# Reading an antibody interface on 5-carboxymethyl-2-hydroxymuconate isomerase

One lysine on a helix of this Microbulbifer isomerase lies between both chains of our starting antibody Fv, touched by each. What does such a surface want from a binder? Every structure and outcome here is computed, so each verdict on binding is a prediction, never a measurement.

Target sequence: MPHCVIHCPSVFIKEVDISALMTAVYHAAESSGLFKQGDIKVRIMPTEYYLVGHTSAVFAHLECSLLSGRTLEQRQNLSQLLTKAMCESLPGVETLSVEVREIVKSAYCNREALEVTDK

Starting Fv: VH: QVQLQQSGPGLVKPSQTLSLTCGISGDSISGKNHAWNWLRQSPSRGLEWLGRTAPYFRGSNDYAVSMKSRITINPDTSRNQFSLQLNSVTPEDTAVYYCARAQDVLQSDNFNLLDVWGRGTLVTVSS VL: QSVLTQPPSASGTPGQRVTISCSGSSSLIENDDLNWYQQVPGKPPKLLIYYANRRYSGVSDRFSGSKSGTSASLAISGLQSEDEADYYCEALDVDENTLVFGGGTKLTVL

Folding the sequences together gives this model.
Amino acid sequence: MPHCVIHCPSVFIKEVDISALMTAVYHAAESSGLFKQGDIKVRIMPTEYYLVGHTSAVFAHLECSLLSGRTLEQRQNLSQLLTKAMCESLPGVETLSVEVREIVKSAYCNREALEVTDK
Amino acid sequence: QVQLQQSGPGLVKPSQTLSLTCGISGDSISGKNHAWNWLRQSPSRGLEWLGRTAPYFRGSNDYAVSMKSRITINPDTSRNQFSLQLNSVTPEDTAVYYCARAQDVLQSDNFNLLDVWGRGTLVTVSS
Amino acid sequence: QSVLTQPPSASGTPGQRVTISCSGSSSLIENDDLNWYQQVPGKPPKLLIYYANRRYSGVSDRFSGSKSGTSASLAISGLQSEDEADYYCEALDVDENTLVFGGGTKLTVL
């Protein structure tokens, strides 16, 4: 389980190799050793209206949400791996950031969790 | 139904190696959301986790800090079983030993939900 | 060294509600990897509650779990004689990637 959500300008859909970008992020998350292959989810969230300071300069921001149960050191390493992959895939994008966020397990549910409960 | 069958000697001499085996029926040791654990229980120390193996995560064995120098857990995928070896035992290693399956329900890769247990094996370490 | 602390004993009469506490560092309790087990004498432990408040399949709705701050609780409502057992909390130590058990609570039904 991680959800890797890439926020970017909507113009990227036509000007960037989106498939290669998502694949690079996938492999970076995989290389952390924190996740099973089939659990890594990557998607693009294009944004039509935005500002970077007072300009329309391009940006990229990756939100990587994962369940609790990893150390701060593991999350720091993951953020660095993801940032490196993003930078390599988007060399012209100077405003580029990655956030690794924890999901509270007691408030999280999925299809498999419903199958384990008494039903 | 998933069941765990434990086997191994009930008496071990000090300084020797304690060896136990846990057979799995109704499930596969190679299940991607499962880990396979050894624990022990004694009146003086209660329940203690010893370690686990998760064969789908290659090299993903974890051991209790106090046990790392003496313990080995080995999966055997061809026989659908896993073993415990504890070296250089002393009388303080006398306990009931359990194997248990952990299930990773949320796909968190944390394996502490111990949902199936073996019946336990009393191992006495006596000179 | 990570520790989960439980009262060594608890008691109640049939029909009462009993709670059993489990306390530890915030790093042990906060991660929601806290489980509860019941152990009837002569038998292996049995999973009751996982992820602090979720009931395992086949467990009576008389059992419930909760947590707050550095403490977790197992509650048993409508106490029955067959509830007489040892109860253990367990948590994941994420720094060591190890499992930590509480010392256990012996529940006596009077």
């Amino acid at each position: 389980m991680p959800h890797c959500v890439i926020h970017c300008p909507s113009v990227f859909i036509k000007e960037v190799d989106i498939s290669a970008l998502m694949t690079a992020v996938y492999h970076a998350a995989e290389s952390s050793g924190l996740f099973k292959q089939g659990d890594i989810k990557v998607r693009i969230m294009p944004t039509e209206y935005y500002l970077v300071g007072h300009t329309s300069a391009v940006f990229a921001h990756l939100e990587c949400s994962l369940l609790s149960g990893r150390t701060l050191e593991q999350r720091q390493n993951l953020s660095q791996l993801l940032t490196k992959a993003m930078c390599e895939s988007l060399p012209g994008v100077e405003t580029l950031s990655v956030e690794v966020r924890e999901i509270v397990k007691s408030a999280y549910c999925n299809r498999e969790a419903l199958e384990v409960t008494d039903k | 139904q998933v069941q765990l069958q434990q086997s191994g000697p009930g008496l071990v001499k000090p300084s020797q190696t304690l060896s136990l085996t846990c057979g799995i029926s109704g499930d596969s040791i190679s299940g991607k959301n499962h880990a396979w654990n050894w624990l022990r229980q004694s009146p003086s120390r209660g329940l203690e986790w010893l370690g686990r193996t998760a064969p789908y995560f290659r090299g993903s064995n974890d051991y209790a800090v106090s046990m790392k120098s003496r313990i080995t857990i080995n999966p055997d995928t061809s026989r659908n079983q896993f073993s415990l070896q504890l070296n250089s035992v002393t009388p303080e290693d006398t306990a009931v030993y359990y194997c248990a399956r952990a299930q990773d329900v949320l796909q968190s890769d944390n394996f502490n939900l111990l949902d199936v247990w073996g019946r336990g094996t009393l191992v006495t370490v006596s000179s | 060294q990570s520790v989960l602390t439980q009262p060594p004993s608890a008691s109640g009469t049939p029909g009462q509600r009993v709670t059993i506490s489990c306390s530890g560092s915030s790093s042990l309790i906060e991660n929601d990897d806290l489980n509860w087990y019941q152990q009837v004498p002569g038998k292996p432990p049995k999973l009751l509650i996982y992820y602090a408040n979720r009931r395992y399949s086949g467990v009576s709705d008389r059992f419930s779990g909760s947590k707050s701050g550095t403490s977790a609780s197992l509650a048993i409502s409508g106490l029955q004689s067959e509830d007489e057992a040892d109860y253990y909390c367990e948590a994941l130590d994420v720094d060591e990637n190890t499992l930590v058990f509480g010392g256990g609570t012996k529940l006596t039904v009077l």

Numbering runs sequentially along each chain. That lysine is target Lys105, and nearby Lys36 and Arg70 add further positive charge. Each round mutates the parent, meaning the best design so far.

## Round 1

Heavy-chain Tyr56 rests against target Lys36, and heavy-chain Asn110 hydrogen-bonds to target Lys105. What is the expected effect of Tyr56Trp with Asn110Trp?

It is expected to diminish binding, so the parent stays. The complex cannot be modelled reliably, leaving the new contacts unknown. Either bulky indole may crowd the site.

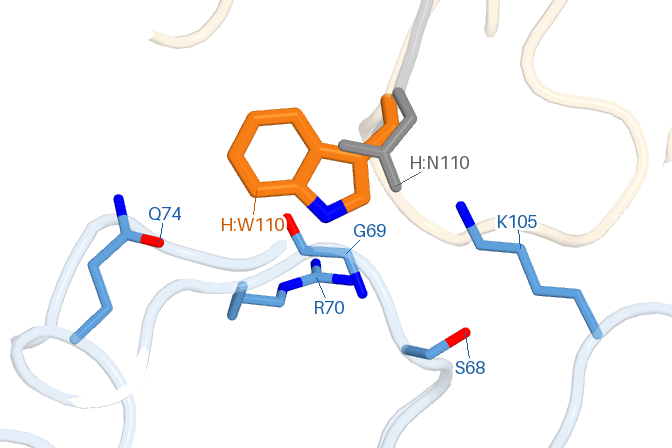
Heavy-chain Asn110Trp near target Gly69, Arg70 and Lys105, with the old side chain gray, the new one orange and target residues blue. Dashes in these pictures mark polar contacts in a single prediction; the description keeps to bonds found in a majority of the models.

## Round 2

Light-chain Asp33 forms a salt bridge with target Lys105, light-chain Tyr56 lies against target Val116, and light-chain Asp95 grazes target Thr71. Briefly: Asp33Tyr, Tyr56Lys and Asp95His, and binding?

They are predicted to impair it severely, and are dropped. No trustworthy structure emerges. Removing acids and adding a lysine plausibly suits this positive site poorly.

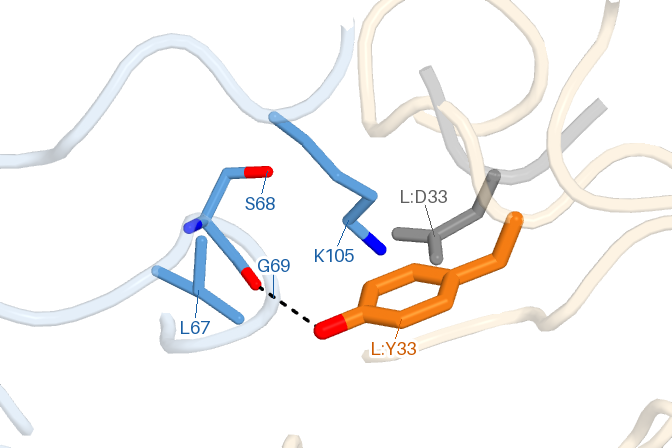
Light-chain Asp33Tyr near target Leu67, Ser68, Gly69 and Lys105.

## Round 3

Heavy-chain Asn33 hydrogen-bonds to target Lys36, which heavy-chain Tyr56 also touches. Do Asn33Asp and Tyr56Leu leave binding unchanged?

Yes, predicted binding is about the same, and the parent stays. Asp33 gains a salt bridge to Lys36 but sits near the like charge of target Asp39, while Leu56 makes no lasting contact. Gains and losses may cancel.

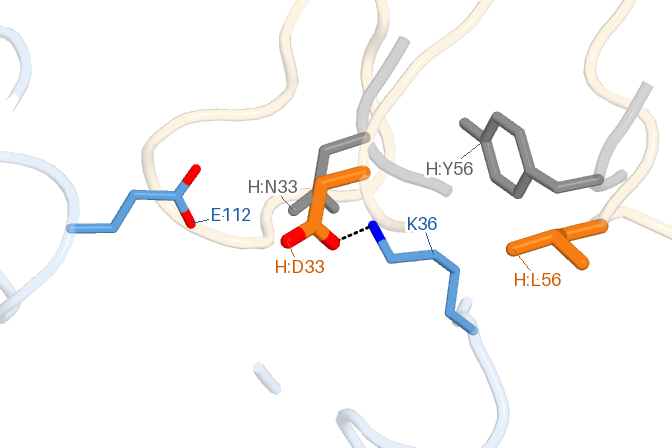
Heavy-chain Asn33Asp and Tyr56Leu with target Lys36 and Glu112.

## Round 4

Heavy-chain Asp109 forms salt bridges with target Lys36 and Arg70, close to target Asp39. Light-chain Asn31 has a backbone hydrogen bond with target Ser68, and light-chain Asp32 hydrogen-bonds to target Ser106. What should we expect from Asp109Ala, Asn31Asp and Asp32Gly?

Weaker predicted binding, so none is kept. The modelled arrangement is too uncertain to read, and with several polar contacts at risk, we cannot single out a culprit.

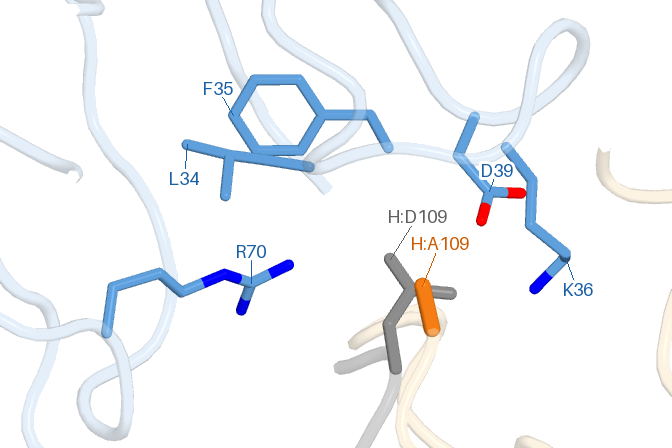
Heavy-chain Asp109Ala near target Lys36, Asp39 and Arg70.

## Round 5

Heavy-chain Gln107 pairs backbones with target Met1, touches target Asp39 and hydrogen-bonds to target Glu112. Light-chain Asn31 meets target Ser68. How do Gln107Asn and Asn31Trp affect binding?

They impair it, by prediction, and the parent stands. Again there is no dependable structure. The shorter amide may lose reach, or the tryptophan may lack room.

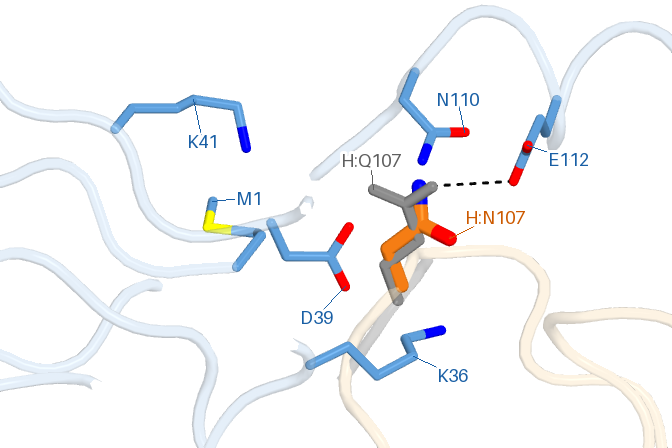
Heavy-chain Gln107Asn near target Met1, Asp39 and Glu112.

## Round 6

Heavy-chain Asn33 and Asp109 both engage target Lys36, and Asp109 also reaches target Arg70. Is binding unchanged by Asn33Asp with Asp109Gly?

Yes, essentially unchanged in the prediction, so we keep the parent. Asp33 pairs with Lys36 but lies near target Asp39 and Glu112, and Gly109 only brushes the surface. Asp109 appears dispensable here, perhaps because repulsion from Asp39 offsets its salt bridges, or because Asp33 compensates.

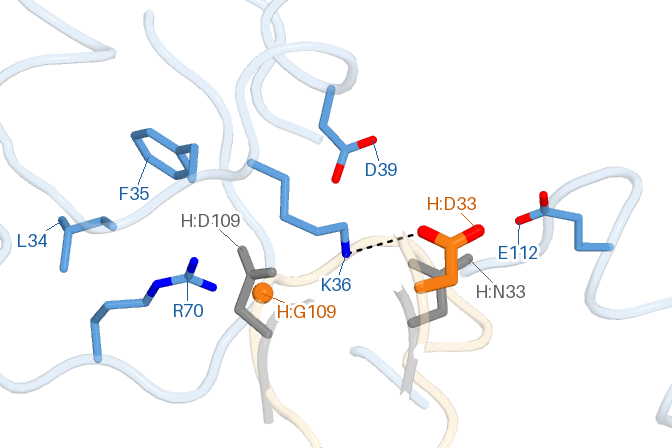
Heavy-chain Asp109Gly and Asn33Asp with target Lys36, Asp39, Arg70 and Glu112.

## Round 7

Heavy-chain Ser108 touches target Leu67, makes a backbone hydrogen bond with target Arg70 and, like heavy-chain Asn110, hydrogen-bonds to target Lys105. Heavy-chain Asp109 still spans target Lys36 and Arg70. What is the expected effect of Ser108Asp, Asp109Gly and Asn110Gln?

They are expected to enhance binding, and this becomes the parent. Asp108 forms salt bridges with Arg70 and Lys105, while Gly109 makes only glancing contact. The longer Gln110 keeps the Lys105 bond, leans on Arg70 and reaches the backbone of target Gly69. Moving the acid along the loop probably places it better, among positive charges and away from target Asp39, though the mutations share the credit.

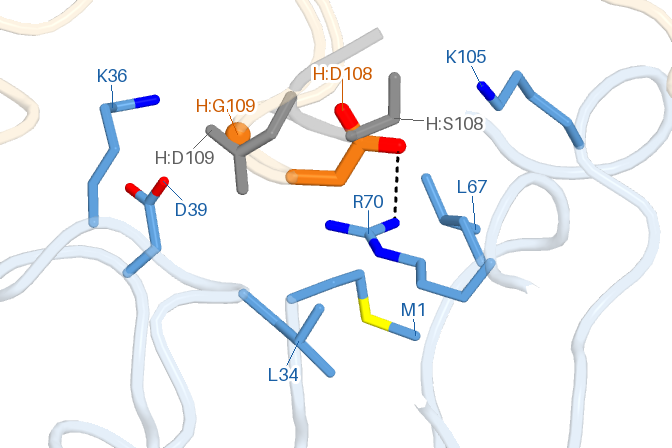
Heavy-chain Ser108Asp and Asp109Gly with target Lys36, Asp39, Leu67, Arg70 and Lys105.

## Round 8

Heavy-chain Gln103 has no regular partner on the target, and light-chain Asp95 only skims target Thr71. Briefly: Gln103Tyr plus Asp95Glu, and binding?

Predicted to improve it, and both are carried forward. Tyr103 lightly touches target Glu112 and Val116, and Glu95 still skims Thr71. Elsewhere, heavy-chain Lys32 gains a backbone hydrogen bond with target Lys36, while heavy-chain Val105 loses Val116. These small shifts do not clearly explain the gain.

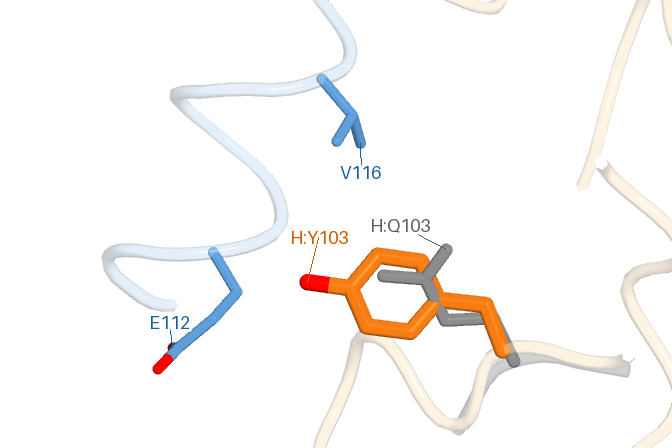
Heavy-chain Gln103Tyr with target Glu112 and Val116.

## Round 9

Heavy-chain Lys32 and Tyr56 contact target Lys36. Heavy-chain Val105 sits against target Glu112 and Ala113, with a backbone hydrogen bond to target Asn110. Do Lys32Ser, Tyr56Leu and Val105Phe leave binding unchanged?

No, predicted binding goes down, and the parent stays. Phe105 adds contact with target Val116, but Ser32 and Leu56 largely let go of Lys36, and light-chain Arg54 loses its bond to the target Lys105 backbone. Those losses may outweigh the added packing.

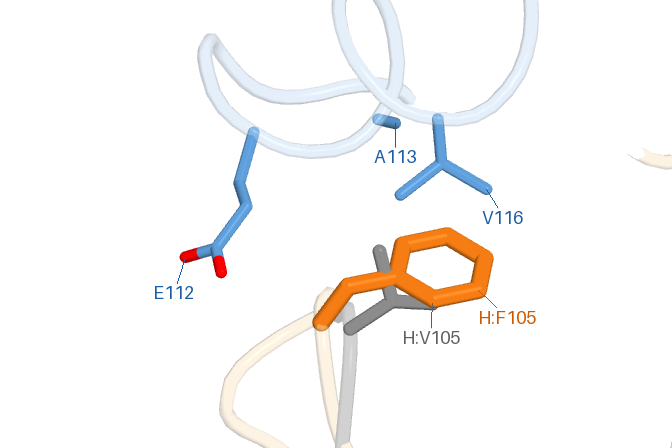
Heavy-chain Val105Phe with target Glu112, Ala113 and Val116.

## Round 10

Heavy-chain Leu106 nestles against target Leu67, Lys105 and Tyr108, and light-chain Asp33 pairs with the charge of that lysine. What do we expect of Leu106Gln with Asp33Asn?

Binding is expected to diminish, so both are discarded. Gln106 keeps its neighbours and adds hydrogen bonds to Lys105 and the Tyr108 backbone, while Asn33 touches Lys105 without a salt bridge. New hydrogen bonds may not repay a lost charge pair and the cost of taking a polar group out of water.

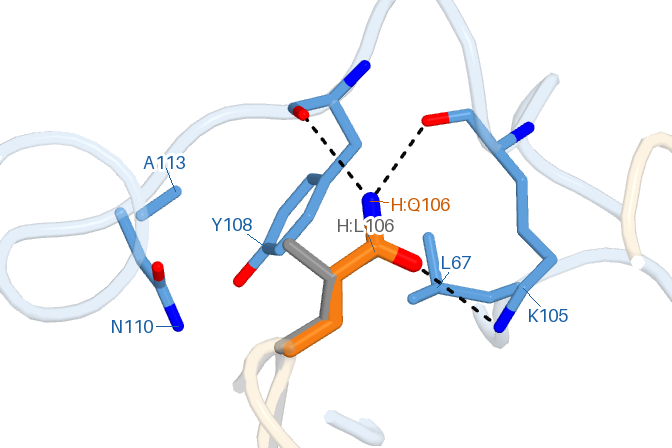
Heavy-chain Leu106Gln with target Leu67, Lys105 and Tyr108.

## Round 11

Heavy-chain Gln107 bonds to target Met1 and Glu112, while heavy-chain Asp108 touches target Leu67 and bridges target Arg70 and Lys105. In short, what do Gln107Asp and Asp108Ser do to binding?

They are predicted to impair it, and the parent holds. Ser108 retains only the backbone bond with Arg70. Asp107 finds target Lys36, but loses Met1 and sits near the acidic target Asp39 and Glu112. Where the charge sits seems to matter, since the loop's net charge has not changed.

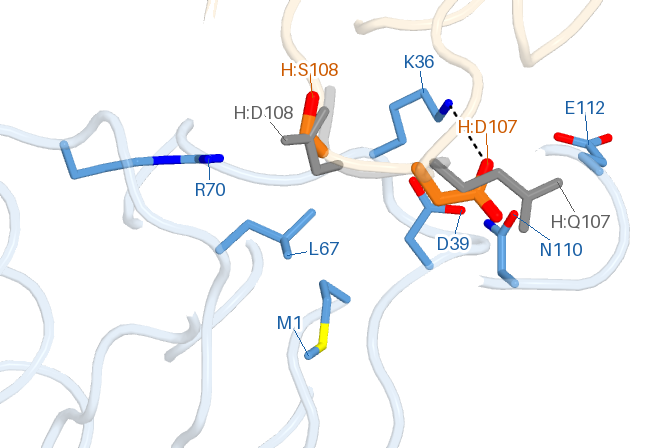
Heavy-chain Gln107Asp and Asp108Ser with target Met1, Lys36, Asp39, Arg70 and Glu112.

## Round 12

Heavy-chain Lys32 has its backbone hydrogen bond with target Lys36, and heavy-chain Ser60 makes no sustained contact. Does binding stay the same with Lys32Ser and Ser60Arg?

No, predicted binding goes up, giving a new parent. Ser32 keeps the backbone bond this time, Arg60 hydrogen-bonds to the backbone of target Gly33, and heavy-chain Arg58 settles against target Glu30. Lys32Ser also appears in the setback of round 9, so the arginine's long reach may be what helps, although it is never tested alone.

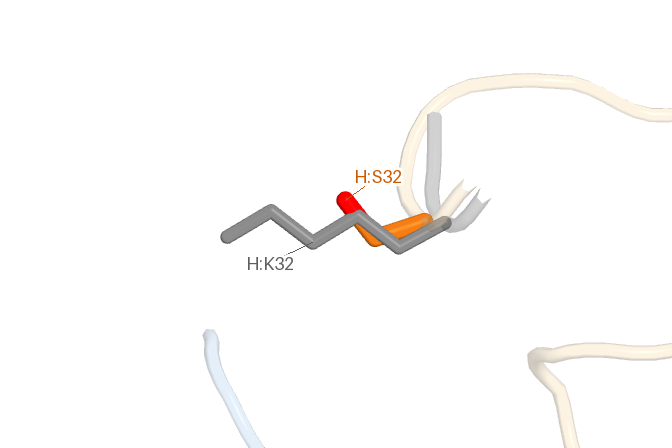
Heavy-chain Lys32Ser, with no target residue near enough to be drawn.

## Round 13

Heavy-chain Val105 contacts target Asn110, Glu112 and Ala113, whereas heavy-chain Asn112 has no consistent target partner. What is the expected effect of Val105Phe with Asn112Asp?

They are expected to diminish binding, and neither is kept. Asp112 scarcely reaches target Lys105. Phe105 trades Glu112 and Ala113 for target Val116, which light-chain Tyr50 and Ser57 no longer touch. The ring may displace useful contacts.

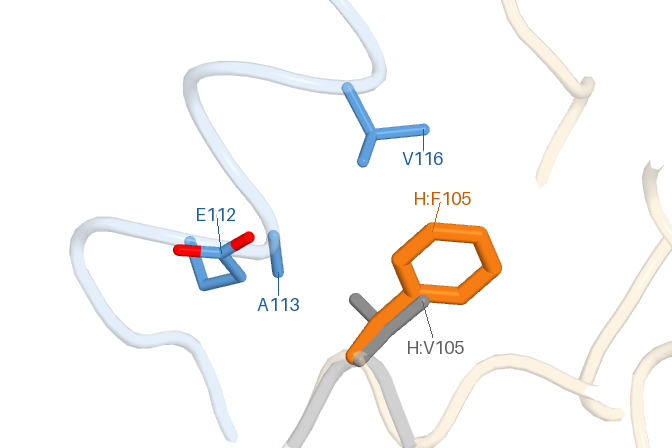
Heavy-chain Val105Phe beside target Glu112, Ala113 and Val116.

## Round 14

Heavy-chain Val105 still lies against target Glu112 and Ala113, heavy-chain Gln107 pairs backbones with target Met1, and light-chain Asp33 holds its salt bridge to target Lys105. Briefly: Val105Phe, Gln107Asn and Asp33Leu, and binding?

Predicted to impair it greatly, so the parent stays. Phe105 adds target Val116 while light-chain Ser57 loses it, and Asn107 keeps Met1 and touches target Asp39. Leu33 lies against Lys105 but cannot balance its charge, a likely cost, though each of these positions has now featured only in setbacks.

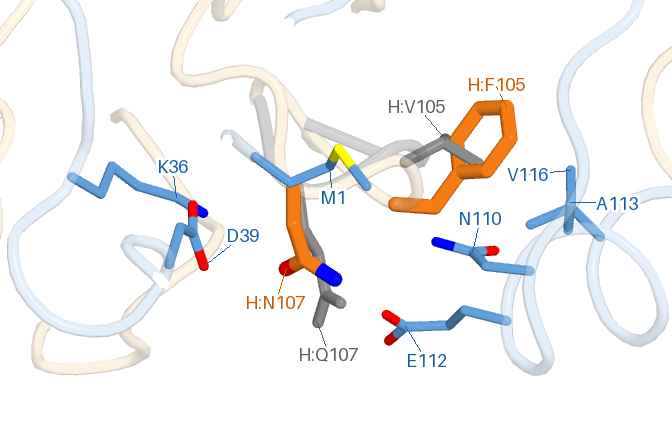
Heavy-chain Val105Phe and Gln107Asn with target Met1, Asp39, Glu112, Ala113 and Val116.

## What does this target want?

The best design comes from round 12 and is predicted to bind far better than the start, with a confidently modelled interface. It carries heavy-chain Lys32Ser, Ser60Arg, Gln103Tyr, Ser108Asp, Asp109Gly and Asn110Gln, plus light-chain Asp95Glu.

Final Fv: VH: QVQLQQSGPGLVKPSQTLSLTCGISGDSISGSNHAWNWLRQSPSRGLEWLGRTAPYFRGRNDYAVSMKSRITINPDTSRNQFSLQLNSVTPEDTAVYYCARAYDVLQDGQFNLLDVWGRGTLVTVSS VL: QSVLTQPPSASGTPGQRVTISCSGSSSLIENDDLNWYQQVPGKPPKLLIYYANRRYSGVSDRFSGSKSGTSASLAISGLQSEDEADYYCEALDVEENTLVFGGGTKLTVL

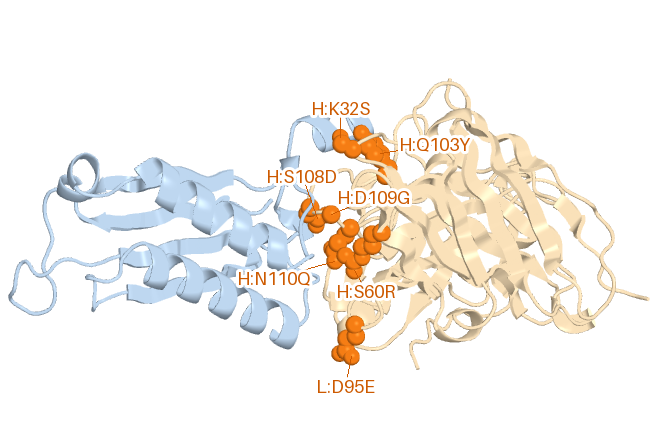
The whole final complex, with the target pale blue, the binder pale orange and side chains that differ from the start as orange spheres.

The predictions favor well-placed acids: heavy-chain Asp108 between target Arg70 and Lys105, light-chain Asp33 at Lys105, and heavy-chain Asp104 at target Lys36. Around them they favor a small residue at heavy-chain 109 and long amides at heavy-chain 107 and 110.

For packing, they favor heavy-chain Leu106 against target Leu67 and Tyr108, a compact heavy-chain Val105 against target Ala113, and tyrosines around target Val116. At the rim, heavy-chain Arg58 and Arg60 reach target Glu30 and Gly33.

Because mutations always come in groups, the warnings are inferences too. The predictions argue against removing the acids beside target Lys105, adding acids near target Asp39 and Glu112, and putting large rings at heavy-chain 105 or 110.